Antibody variants against a MarR family regulator

The starting design is an antibody Fv that sits across helices and loops of its target, a MarR family transcriptional regulator from Actinomycetes. All structures and shifts in binding described here come from computation, not measurement.

Target sequence: MTGAPSDPPTDPAARPAGPPTDPAGESLAELFWAVARRLRHQSRRTLEPWDVNPGHARALAVLTRHGAMRLSALAEHLHIAPRSTTEVVDGLEERGLVARRPDPADRRATLVEPTDEGTRVGAAIRTARAAEAERFFGHLSPTDHADLTRILRTLRD

Starting design: VH: EVQLVQSGAEVKKPGSSVKVSCKASGGTFSHLFISWVRQAPGQGLEWMGGIFPRTGRTNYAQKFQGRVTITADESTSTAYMELSSLRSEDTAVYYCARRNNNTDTFDIWGQGTLVTVSS VL: NFMLTQPHSVSESPGKTVTISCTRSSGSITDRKVYWYQQRPGSAPTTVIYRDSERPSGVPDRFSGSIDSSSNSASLTISGLKTEDEADYYCQSKDSSARSYVFGGGTKLTVL

A model of the two together, with the target as the first chain:
């Protein structure tokens, strides 16, 4: 996902006029964006040792999982525009993590595949991200964790 | 915040070489992509090449291939650009610049180093 | 390899709007994102637009970028011109086949 939206406006109509207990929390949307910004910030910090951003890391993960694929297929996996996919691949190629080659079945198409270094870095990133997720979500009870997972899948689908 | 400080102005004879330094502070040097961009008097910006300091990987503009060497020293947080076989046309201000890893813009620049090539 | 061609100079009055073009000589302008830099005399460049149309923090919203695929060009538009906008402006794009970066020739903006 490219760019984060600005914070949503607070809805004054949602604030209760009642007693001094917590009369108005942030809206659900405001809470969601606050958590998302923290997670994105943490993800960027986790990736710093490898000189990649979250977009690079996502693309590398797709390529190491599925192997060589056309640029168009990678764009579909990432749910981003073809031009954005090209920039991500350019960045990974500059870093020596992926390589482009012509598709032997269609010379107008380009295949993208991880290099040996890309495969190693991809594995290291997966390990670091698992540790990050454990730290970020680890204080949730198993029930809360399961509920949050279910809810997020509902909203994503 | 990352800052880039370059070495001072130089005067060189044709046929010699120049090596300009670019010291980074306020960030993690190994996480930067450092490029060199020059600007001849009254002229535009011209990208020469860049380096990823952590791995030592370099890319060079075709025009400068064979004459430019870009290196980095992590222990001193310093990148270097060496241009050989100097000609009068190489008289320019030489900038180092960081490419931001998220926006892909050259968002932090050194102050520039004037290199004058005269006989 | 491709070139990015800009007009040598443009001028306009304070409060008015100016558009600076950046035309790609070969291949499509849409192949890669376009970046815009402002450079005042004696200073290093600063970014005013990245990824075609996005503004860095601190750049006023009167600066905007656009792409016109039919003319194979990018444009920087500055509305509500101020005297402080007087500077040189450069477009820039990546040449992936050469693993290099191409700057336009630059445009001197004069605010009369």
């Amino acid at each position: 996902m490219t760019g984060a939206p600005s914070d949503p406006p607070t809805d004054p109509a949602a604030r209760p006029a009642g007693p001094p207990t917590d009369p108005a929390g942030e809206s659900l949307a405001e809470l969601f964006w606050a958590v998302a910004r923290r997670l994105r910030h943490q993800s960027r910090r986790t990736l710093e040792p490898w000189d990649v951003n979250p977009g690079h890391a996502r693309a590398l993960a797709v390529l190491t999982r599925h192997g060589a694929m056309r640029l168009s297929a990678l764009a579909e996996h990432l749910h981003i525009a073809p031009r954005s996919t090209t920039e991500v691949v350019d960045g990974l190629e500059e870093r020596g993590l992926v390589a482009r080659r012509p598709d032997p079945a269609d010379r107008r198409a380009t295949l993208v595949e991880p290099t040996d270094e890309g495969t190693r870095v991809g594995a290291a990133i997966r390990t670091a991200r698992a540790a990050e997720a454990e730290r970020f979500f680890g204080h949730l009870s198993p029930t809360d964790h399961a509920d949050l997972t279910r809810i997020l899948r509902t909203l994503r689908d | 915040e990352v800052q880039l400080v370059q070495s001072g102005a130089e005067v060189k004879k044709p046929g010699s070489s120049v090596k300009v330094s670019c010291k980074a502070s306020g960030g993690t040097f190994s996480h930067l992509f450092i490029s060199w961009v020059r600007q001849a008097p009254g002229q535009g910006l011209e990208w020469m090449g860049g380096i990823f300091p952590r791995t030592g990987r370099t890319n060079y503009a075709q025009k400068f291939q064979g004459r430019v060497t870009i290196t980095a020293d992590e222990s001193t947080s310093t990148a270097y650009m060496e241009l050989s076989s100097l000609r009068s046309e190489d008289t320019a201000v030489y900038y180092c610049a960081r490419r931001n890893n998220n926006t892909d813009t050259f968002d932090i620049w050194g102050q520039g180093t004037l290199v004058t090539v005269s006989s | 390899n491709f070139m990015l061609t800009q007009p040598h100079s443009v001028s306009e009055s304070p409060g008015k709007t100016v558009t600076i073009s950046c035309t790609r000589s070969s291949g499509s302008i849409t192949d890669r994102k376009v970046y815009w830099y402002q450079q005042r005399p004696g200073s290093a460049p600063t970014t005013v637009i990245y990824r075609d149309s996005e503004r860095p923090s601190g750049v006023p919203d009167r600066f905007s970028g656009s792409i016109d695929s039919s003319s194979n060009s990018a444009s920087l538009t500055i509305s509500g011109l101020k005297t402080e906008d007087e500077a040189d402006y450069y477009c820039q794009s990546k040449d992936s086949s050469a693993r290099s970066y191409v700057f336009g020739g630059g445009t001197k903006l004069t605010v009369l």

Residues are numbered sequentially along each chain. The heavy-chain loops meet the target around Arg44 to Asn53 and Glu94 to Gly96, while the light-chain loops follow a largely acidic helix from target Arg83 to Glu94. Each mutant is compared with the parent sequence, the best design so far.

1. What happens on changing heavy-chain asparagine 101 to methionine, light-chain arginine 32 to asparagine and light-chain lysine 94 to glutamate? Asn101 hydrogen-bonds with target Asp51, Asn53 and Arg95, while Arg32 and Lys94 form salt bridges with target Asp90 and Glu94, respectively. Predicted affinity decreases sharply. No reliable pose emerges, but lost hydrogen bonds and a glutamate facing acids could both contribute.

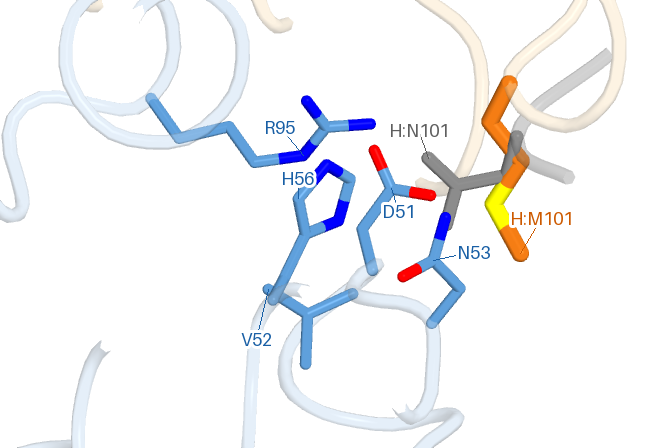
Heavy-chain asparagine 101 to methionine near target Asp51, Asn53 and Arg95, with the old side chain gray, the new orange and target residues blue. Dashes in these pictures mark polar contacts in a single prediction; the description keeps to bonds found in a majority of the models.

2. What about light-chain arginine 32 to serine, lysine 33 to tyrosine and lysine 94 to tyrosine? Besides the two salt bridges just described, this involves Lys33, which rests against target Arg83 and Glu87. The mutant is expected to be a weaker binder. Its placement is uncertain, though removing three positive charges may lessen attraction to the acidic helix.

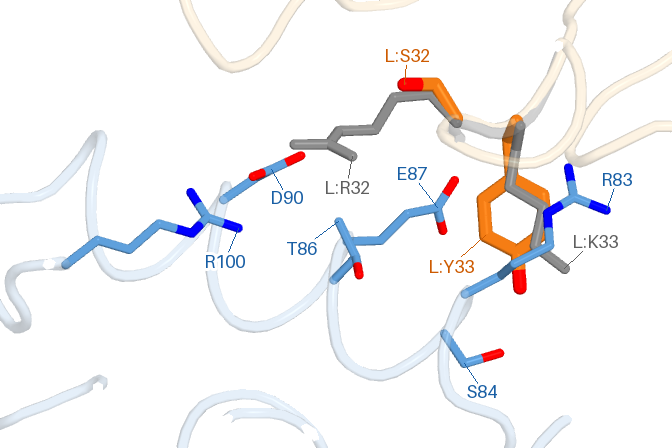
Light-chain lysine 33 to tyrosine and arginine 32 to serine, overlaid on the parent's pose near target Arg83, Glu87 and Asp90.

3. How do heavy-chain histidine 31 to lysine, light-chain tyrosine 35 to lysine and light-chain lysine 94 to tyrosine fare together? His31 contacts target Glu48 and Pro49, Tyr35 hydrogen-bonds to target Glu87, and Lys94 pairs with target Glu94. Predicted affinity decreases. Without a dependable structure, the cause remains open.

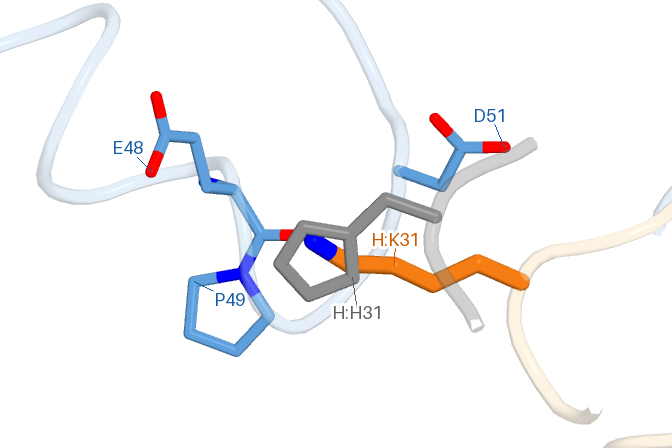
Heavy-chain histidine 31 to lysine beside target Glu48, Pro49 and Asp51.

4. What follows from heavy-chain arginine 57 to leucine, with light-chain aspartate 31 to tyrosine and lysine 33 to valine? Arg57 hydrogen-bonds to the backbone of target Glu94, Asp31 grazes target Thr86, and Lys33 lies against target Arg83 and Glu87. A weaker binder is expected. The new contacts are unresolved, although leucine's side chain cannot supply that hydrogen bond.

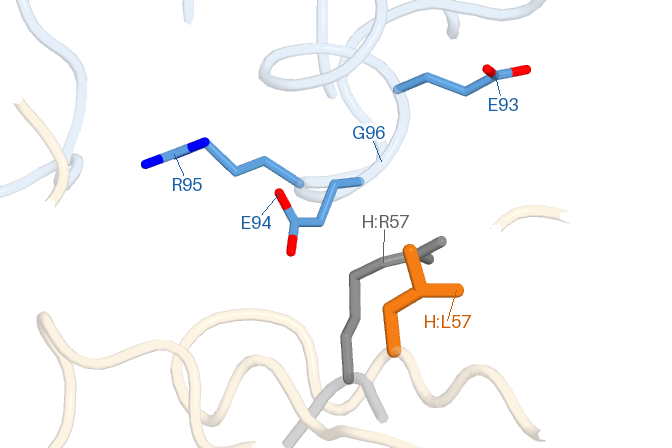
Heavy-chain arginine 57 to leucine near target Glu94, Arg95 and Gly96.

5. What does heavy-chain arginine 57 to glutamate do alone? Along with its hydrogen bond, Arg57 leans on target Arg95 and Gly96. Predicted affinity decreases. The pose is unclear, but glutamate, like leucine, lacks a side-chain donor, suggesting that the backbone at this helix end favors one.

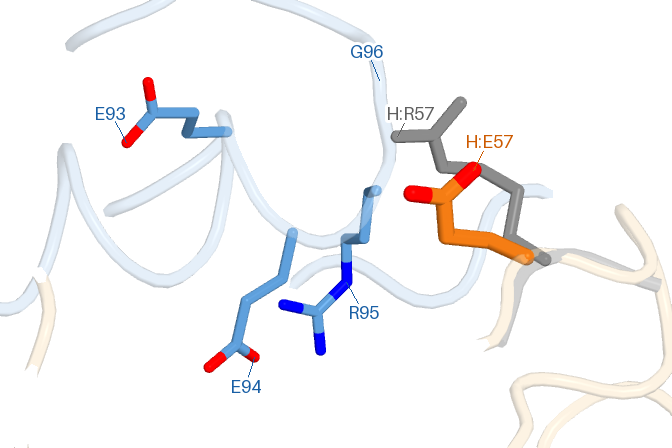
Heavy-chain arginine 57 to glutamate, overlaid on the parent's pose near target Glu94 and Arg95.

6. How about heavy-chain arginine 54 to leucine and asparagine 59 to arginine, plus light-chain arginine 32 to tyrosine? Arg54 hydrogen-bonds to the backbone of target Pro49, Asn59 just reaches target Glu94, and Arg32 pairs with target Asp90. This mutant is expected to bind more weakly. Lost polar contacts may matter, but no trustworthy pose confirms it.

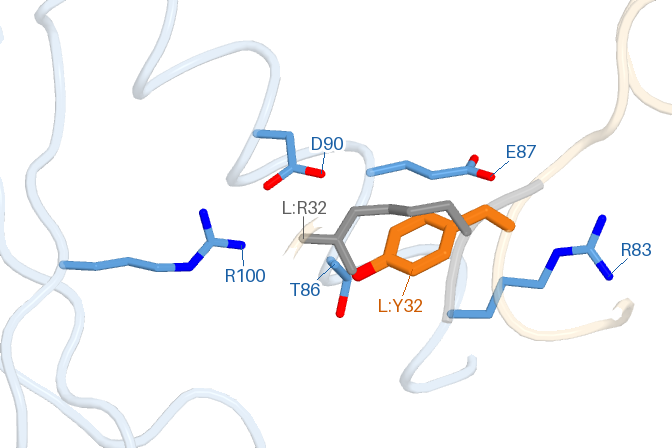
Light-chain arginine 32 to tyrosine among target Thr86, Asp90 and Arg100.

7. What comes of heavy-chain asparagine 102 to tryptophan, with light-chain arginine 32 to asparagine and arginine 51 to tyrosine? Asn102 touches target Arg44, and the arginines pair with target Asp90 and Glu87, respectively. The result is a decrease in predicted affinity. The geometry is too uncertain to single out any change.

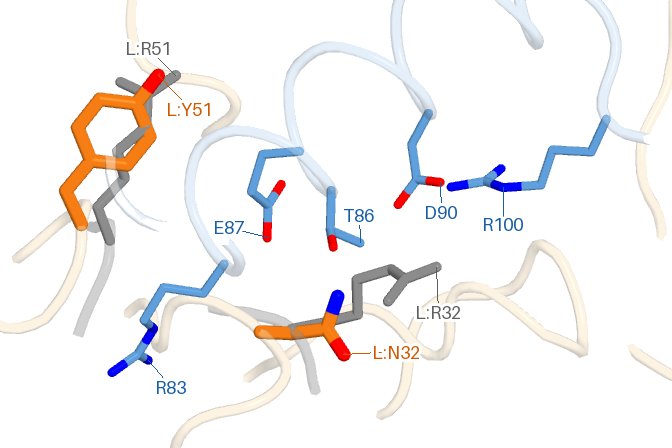
Light-chain arginine 32 to asparagine and arginine 51 to tyrosine near target Glu87 and Asp90.

8. What if the changes are heavy-chain phenylalanine 52 to tyrosine, arginine 99 to glycine and aspartate 104 to glutamate? Phe52 lies against target Glu94 and Arg95, Arg99 forms a salt bridge with that same glutamate, and Asp104 sits near target Glu87. A much weaker binder is expected. No clear pose results, though glycine gives up the salt bridge and may loosen the loop.

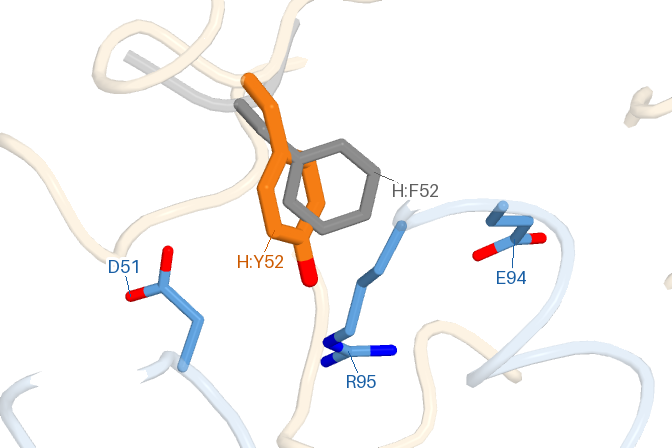
Heavy-chain phenylalanine 52 to tyrosine, overlaid on the parent's pose near target Glu94 and Arg95.

9. What is the effect of heavy-chain serine 30 to tyrosine, with light-chain threonine 30 to glutamine and lysine 94 to alanine? Ser30 brushes target Asp51, Thr30 contacts target Arg83, and Lys94 meets target Asp90 and Glu94. Predicted affinity decreases, and the arrangement is unresolved. Every mutant replacing Lys94 has lost ground, hinting that its charge helps, though none isolates it.

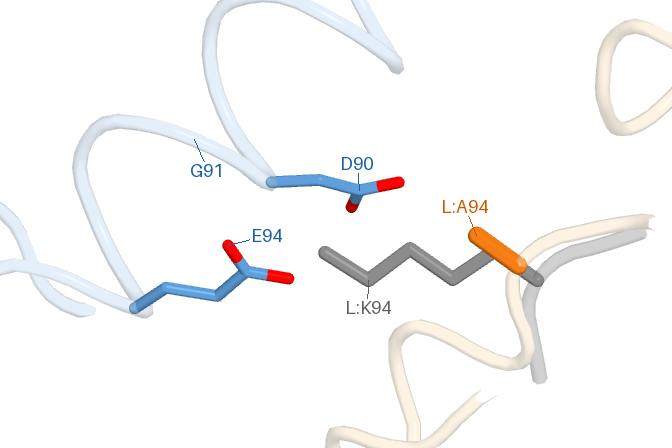
Light-chain lysine 94 to alanine, overlaid on the parent's pose near target Asp90 and Glu94.

10. How does light-chain arginine 32 to leucine fare by itself? Arg32 contacts target Arg83, Thr86 and Asp90, but also lies near the like charge of target Arg100. The mutant is expected to be a weaker binder. It cannot be placed reliably, but a hydrophobic side chain plausibly suits these charged surroundings poorly.

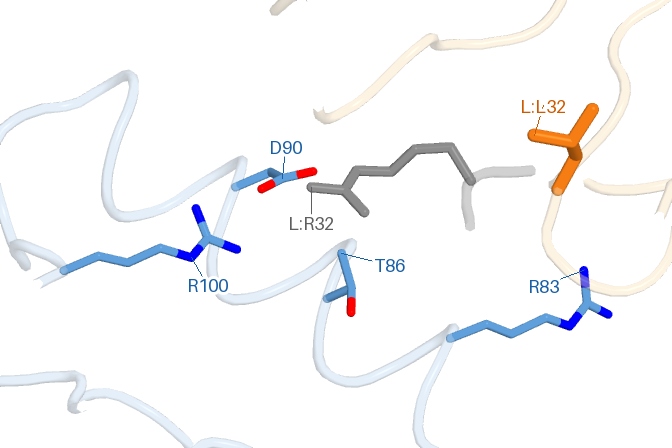
Light-chain arginine 32 to leucine among target Arg83, Asp90 and Arg100.

11. And light-chain lysine 33 to tyrosine alone? Lys33 rests on target Arg83 and Glu87. Predicted affinity is about the same, so the change is not kept. Tyrosine preserves both contacts and hydrogen-bonds to target Ser84, a gain perhaps offset by packing lost at heavy-chain Asn102 and light-chain Thr30.

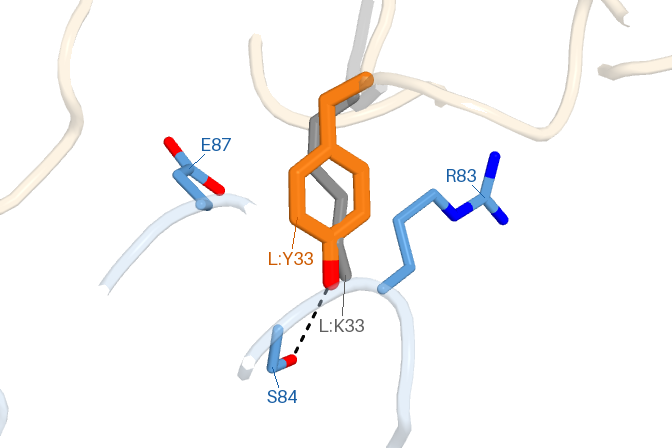
Light-chain lysine 33 to tyrosine beside target Arg83, Ser84 and Glu87.

12. What results from heavy-chain histidine 31 to serine, with light-chain arginine 32 to histidine and arginine 51 to glutamate? His31 touches target Glu48 and Pro49, while the arginines pair with target Asp90 and Glu87. Predicted affinity decreases. The new contacts are unknown, although a glutamate facing target Glu87 could be repelled.

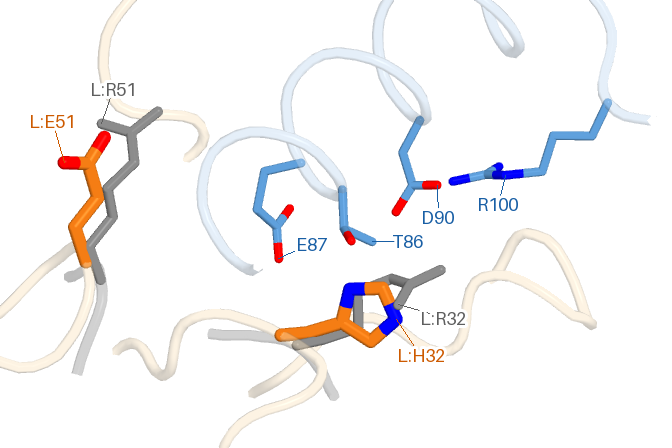
Light-chain arginine 32 to histidine and arginine 51 to glutamate near target Glu87 and Asp90.

13. What does light-chain arginine 51 to glutamine do? Arg51 forms a salt bridge with target Glu87. Predicted affinity is essentially unchanged, and the starting design remains the parent sequence. Gln51 makes no lasting target contact, and light-chain Tyr35 loses its hydrogen bond to target Glu87. The backbone of light-chain Lys33 gains one to that glutamate, which may compensate.

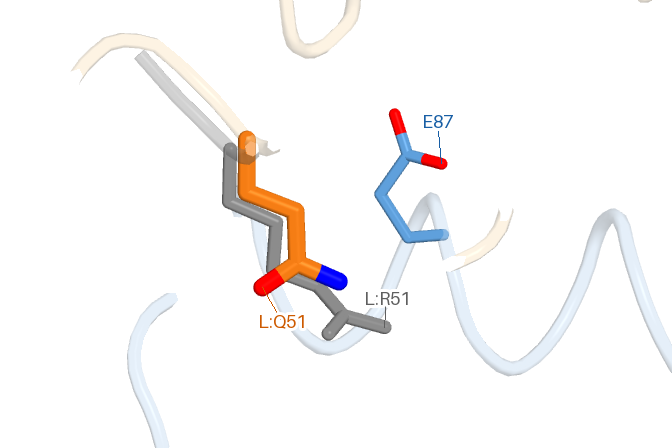
Light-chain arginine 51 to glutamine beside target Glu87.

14. What about heavy-chain asparagine 102 to aspartate and aspartate 104 to serine, with light-chain lysine 33 to tyrosine? Asn102 touches target Arg44, Asp104 sits near target Glu87, and Lys33 contacts target Arg83 and Glu87. This mutant is expected to be a stronger binder and becomes the parent sequence. Asp102 forms a salt bridge with target Arg44, Ser104 replaces a like-charge encounter with a hydrogen bond to target Glu87, and Tyr33 hydrogen-bonds to target Ser84. Since the tyrosine alone made little difference, better charge matching by the heavy-chain pair probably contributes, though their shares cannot be separated.

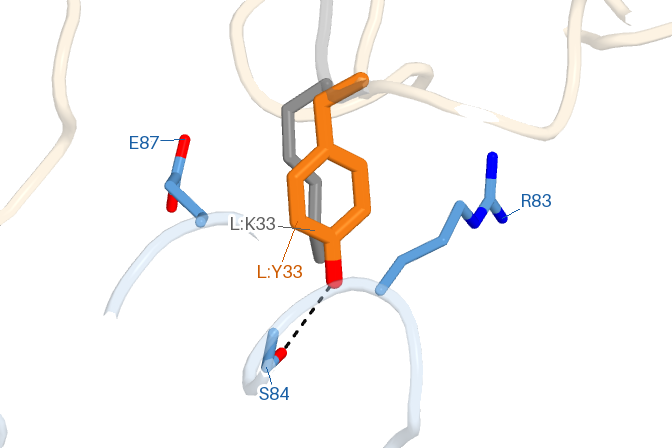
Light-chain lysine 33 to tyrosine with target Arg83, Ser84 and Glu87.

15. How does this parent sequence respond to light-chain aspartate 31 to isoleucine, tyrosine 35 to phenylalanine and aspartate 52 to tyrosine? Asp31 skims target Thr86, Tyr35 hydrogen-bonds to target Glu87, and Asp52 pairs with target Arg83. Predicted affinity decreases steeply, and the changes are dropped. Ile31 and Phe35 hardly reach the target, while Tyr52 rests on target Arg83. Losing a salt bridge and a hydrogen bond together probably outweighs that packing.

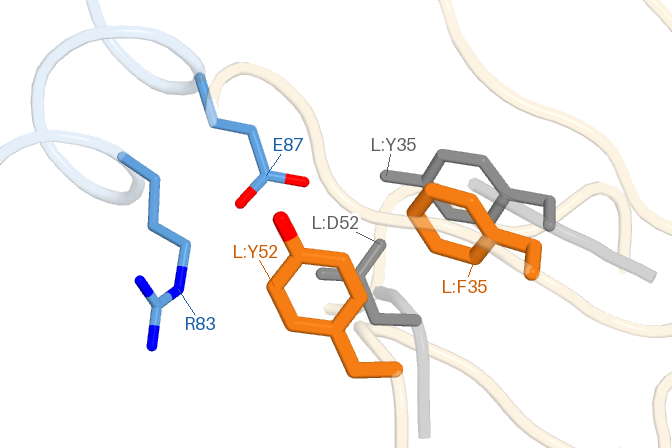
Light-chain aspartate 52 to tyrosine and tyrosine 35 to phenylalanine near target Arg83 and Glu87.

16. What happens with light-chain arginine 32 to asparagine alone? Here Arg32 touches target Thr86 and pairs with target Asp90, still close to target Arg100. Predicted affinity increases greatly, and the change is kept. Asn32 makes only glancing contacts, while heavy-chain His31 gains a hydrogen bond to target Asp51, heavy-chain Arg54 meets target Trp50, and light-chain Arg99 pairs with target Glu93. A small polar residue may relieve repulsion from target Arg100 without leucine's hydrophobic cost. However, leucine was tested in a different parent sequence, and the earlier mutants with asparagine, serine, histidine or tyrosine here carried other changes that could mask a benefit.

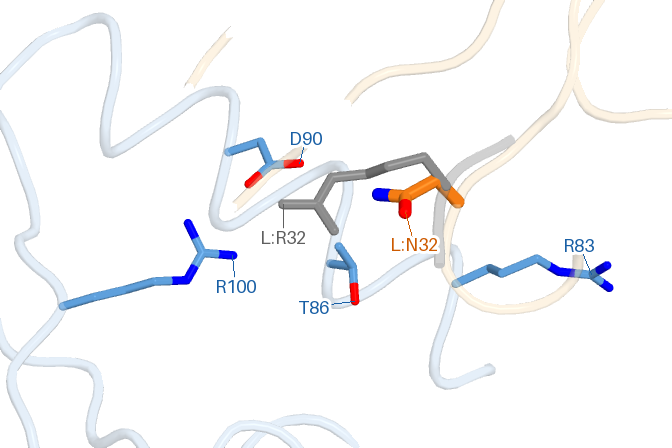
Light-chain arginine 32 to asparagine among target Arg83, Thr86, Asp90 and Arg100.

The best design overall is mutant 16, which carries heavy-chain Asp102 and Ser104 with light-chain Asn32 and Tyr33. It is expected to be a much stronger binder than the starting design, and its interface is modelled with moderate confidence.

Final design: VH: EVQLVQSGAEVKKPGSSVKVSCKASGGTFSHLFISWVRQAPGQGLEWMGGIFPRTGRTNYAQKFQGRVTITADESTSTAYMELSSLRSEDTAVYYCARRNNDTSTFDIWGQGTLVTVSS VL: NFMLTQPHSVSESPGKTVTISCTRSSGSITDNYVYWYQQRPGSAPTTVIYRDSERPSGVPDRFSGSIDSSSNSASLTISGLKTEDEADYYCQSKDSSARSYVFGGGTKLTVL

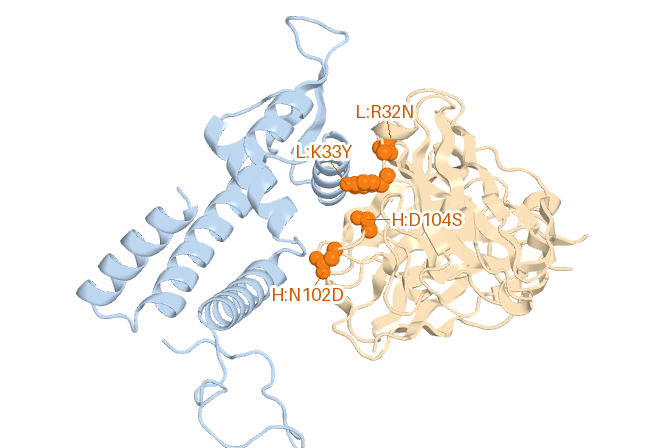
The whole final complex, with the target pale blue, the binder pale orange and side chains that differ from the start as orange spheres.

The predictions favor matching this target's charges locally. Heavy-chain Asp102 and light-chain Asp52 offer acids to target Arg44 and Arg83, while heavy-chain Arg99 and light-chain Arg99 offer bases to target Glu94 and Glu93. Hydroxyls on light-chain Tyr33, Tyr35, Ser96 and Tyr101 bond along the acidic helix, and heavy-chain Phe52 and Arg57 supply aromatic packing and a hydrogen-bond donor at its end. Polar heavy-chain His31, Arg54 and Asn101 engage the stretch from target Pro49 to Asn53. Small, neutral polar residues appear preferable at light-chain 32 and, less certainly, heavy-chain 104, where the original side chains face like charges. The predictions disfavor glutamate at heavy-chain 57, leucine at light-chain 32, and removing several polar contacts at once.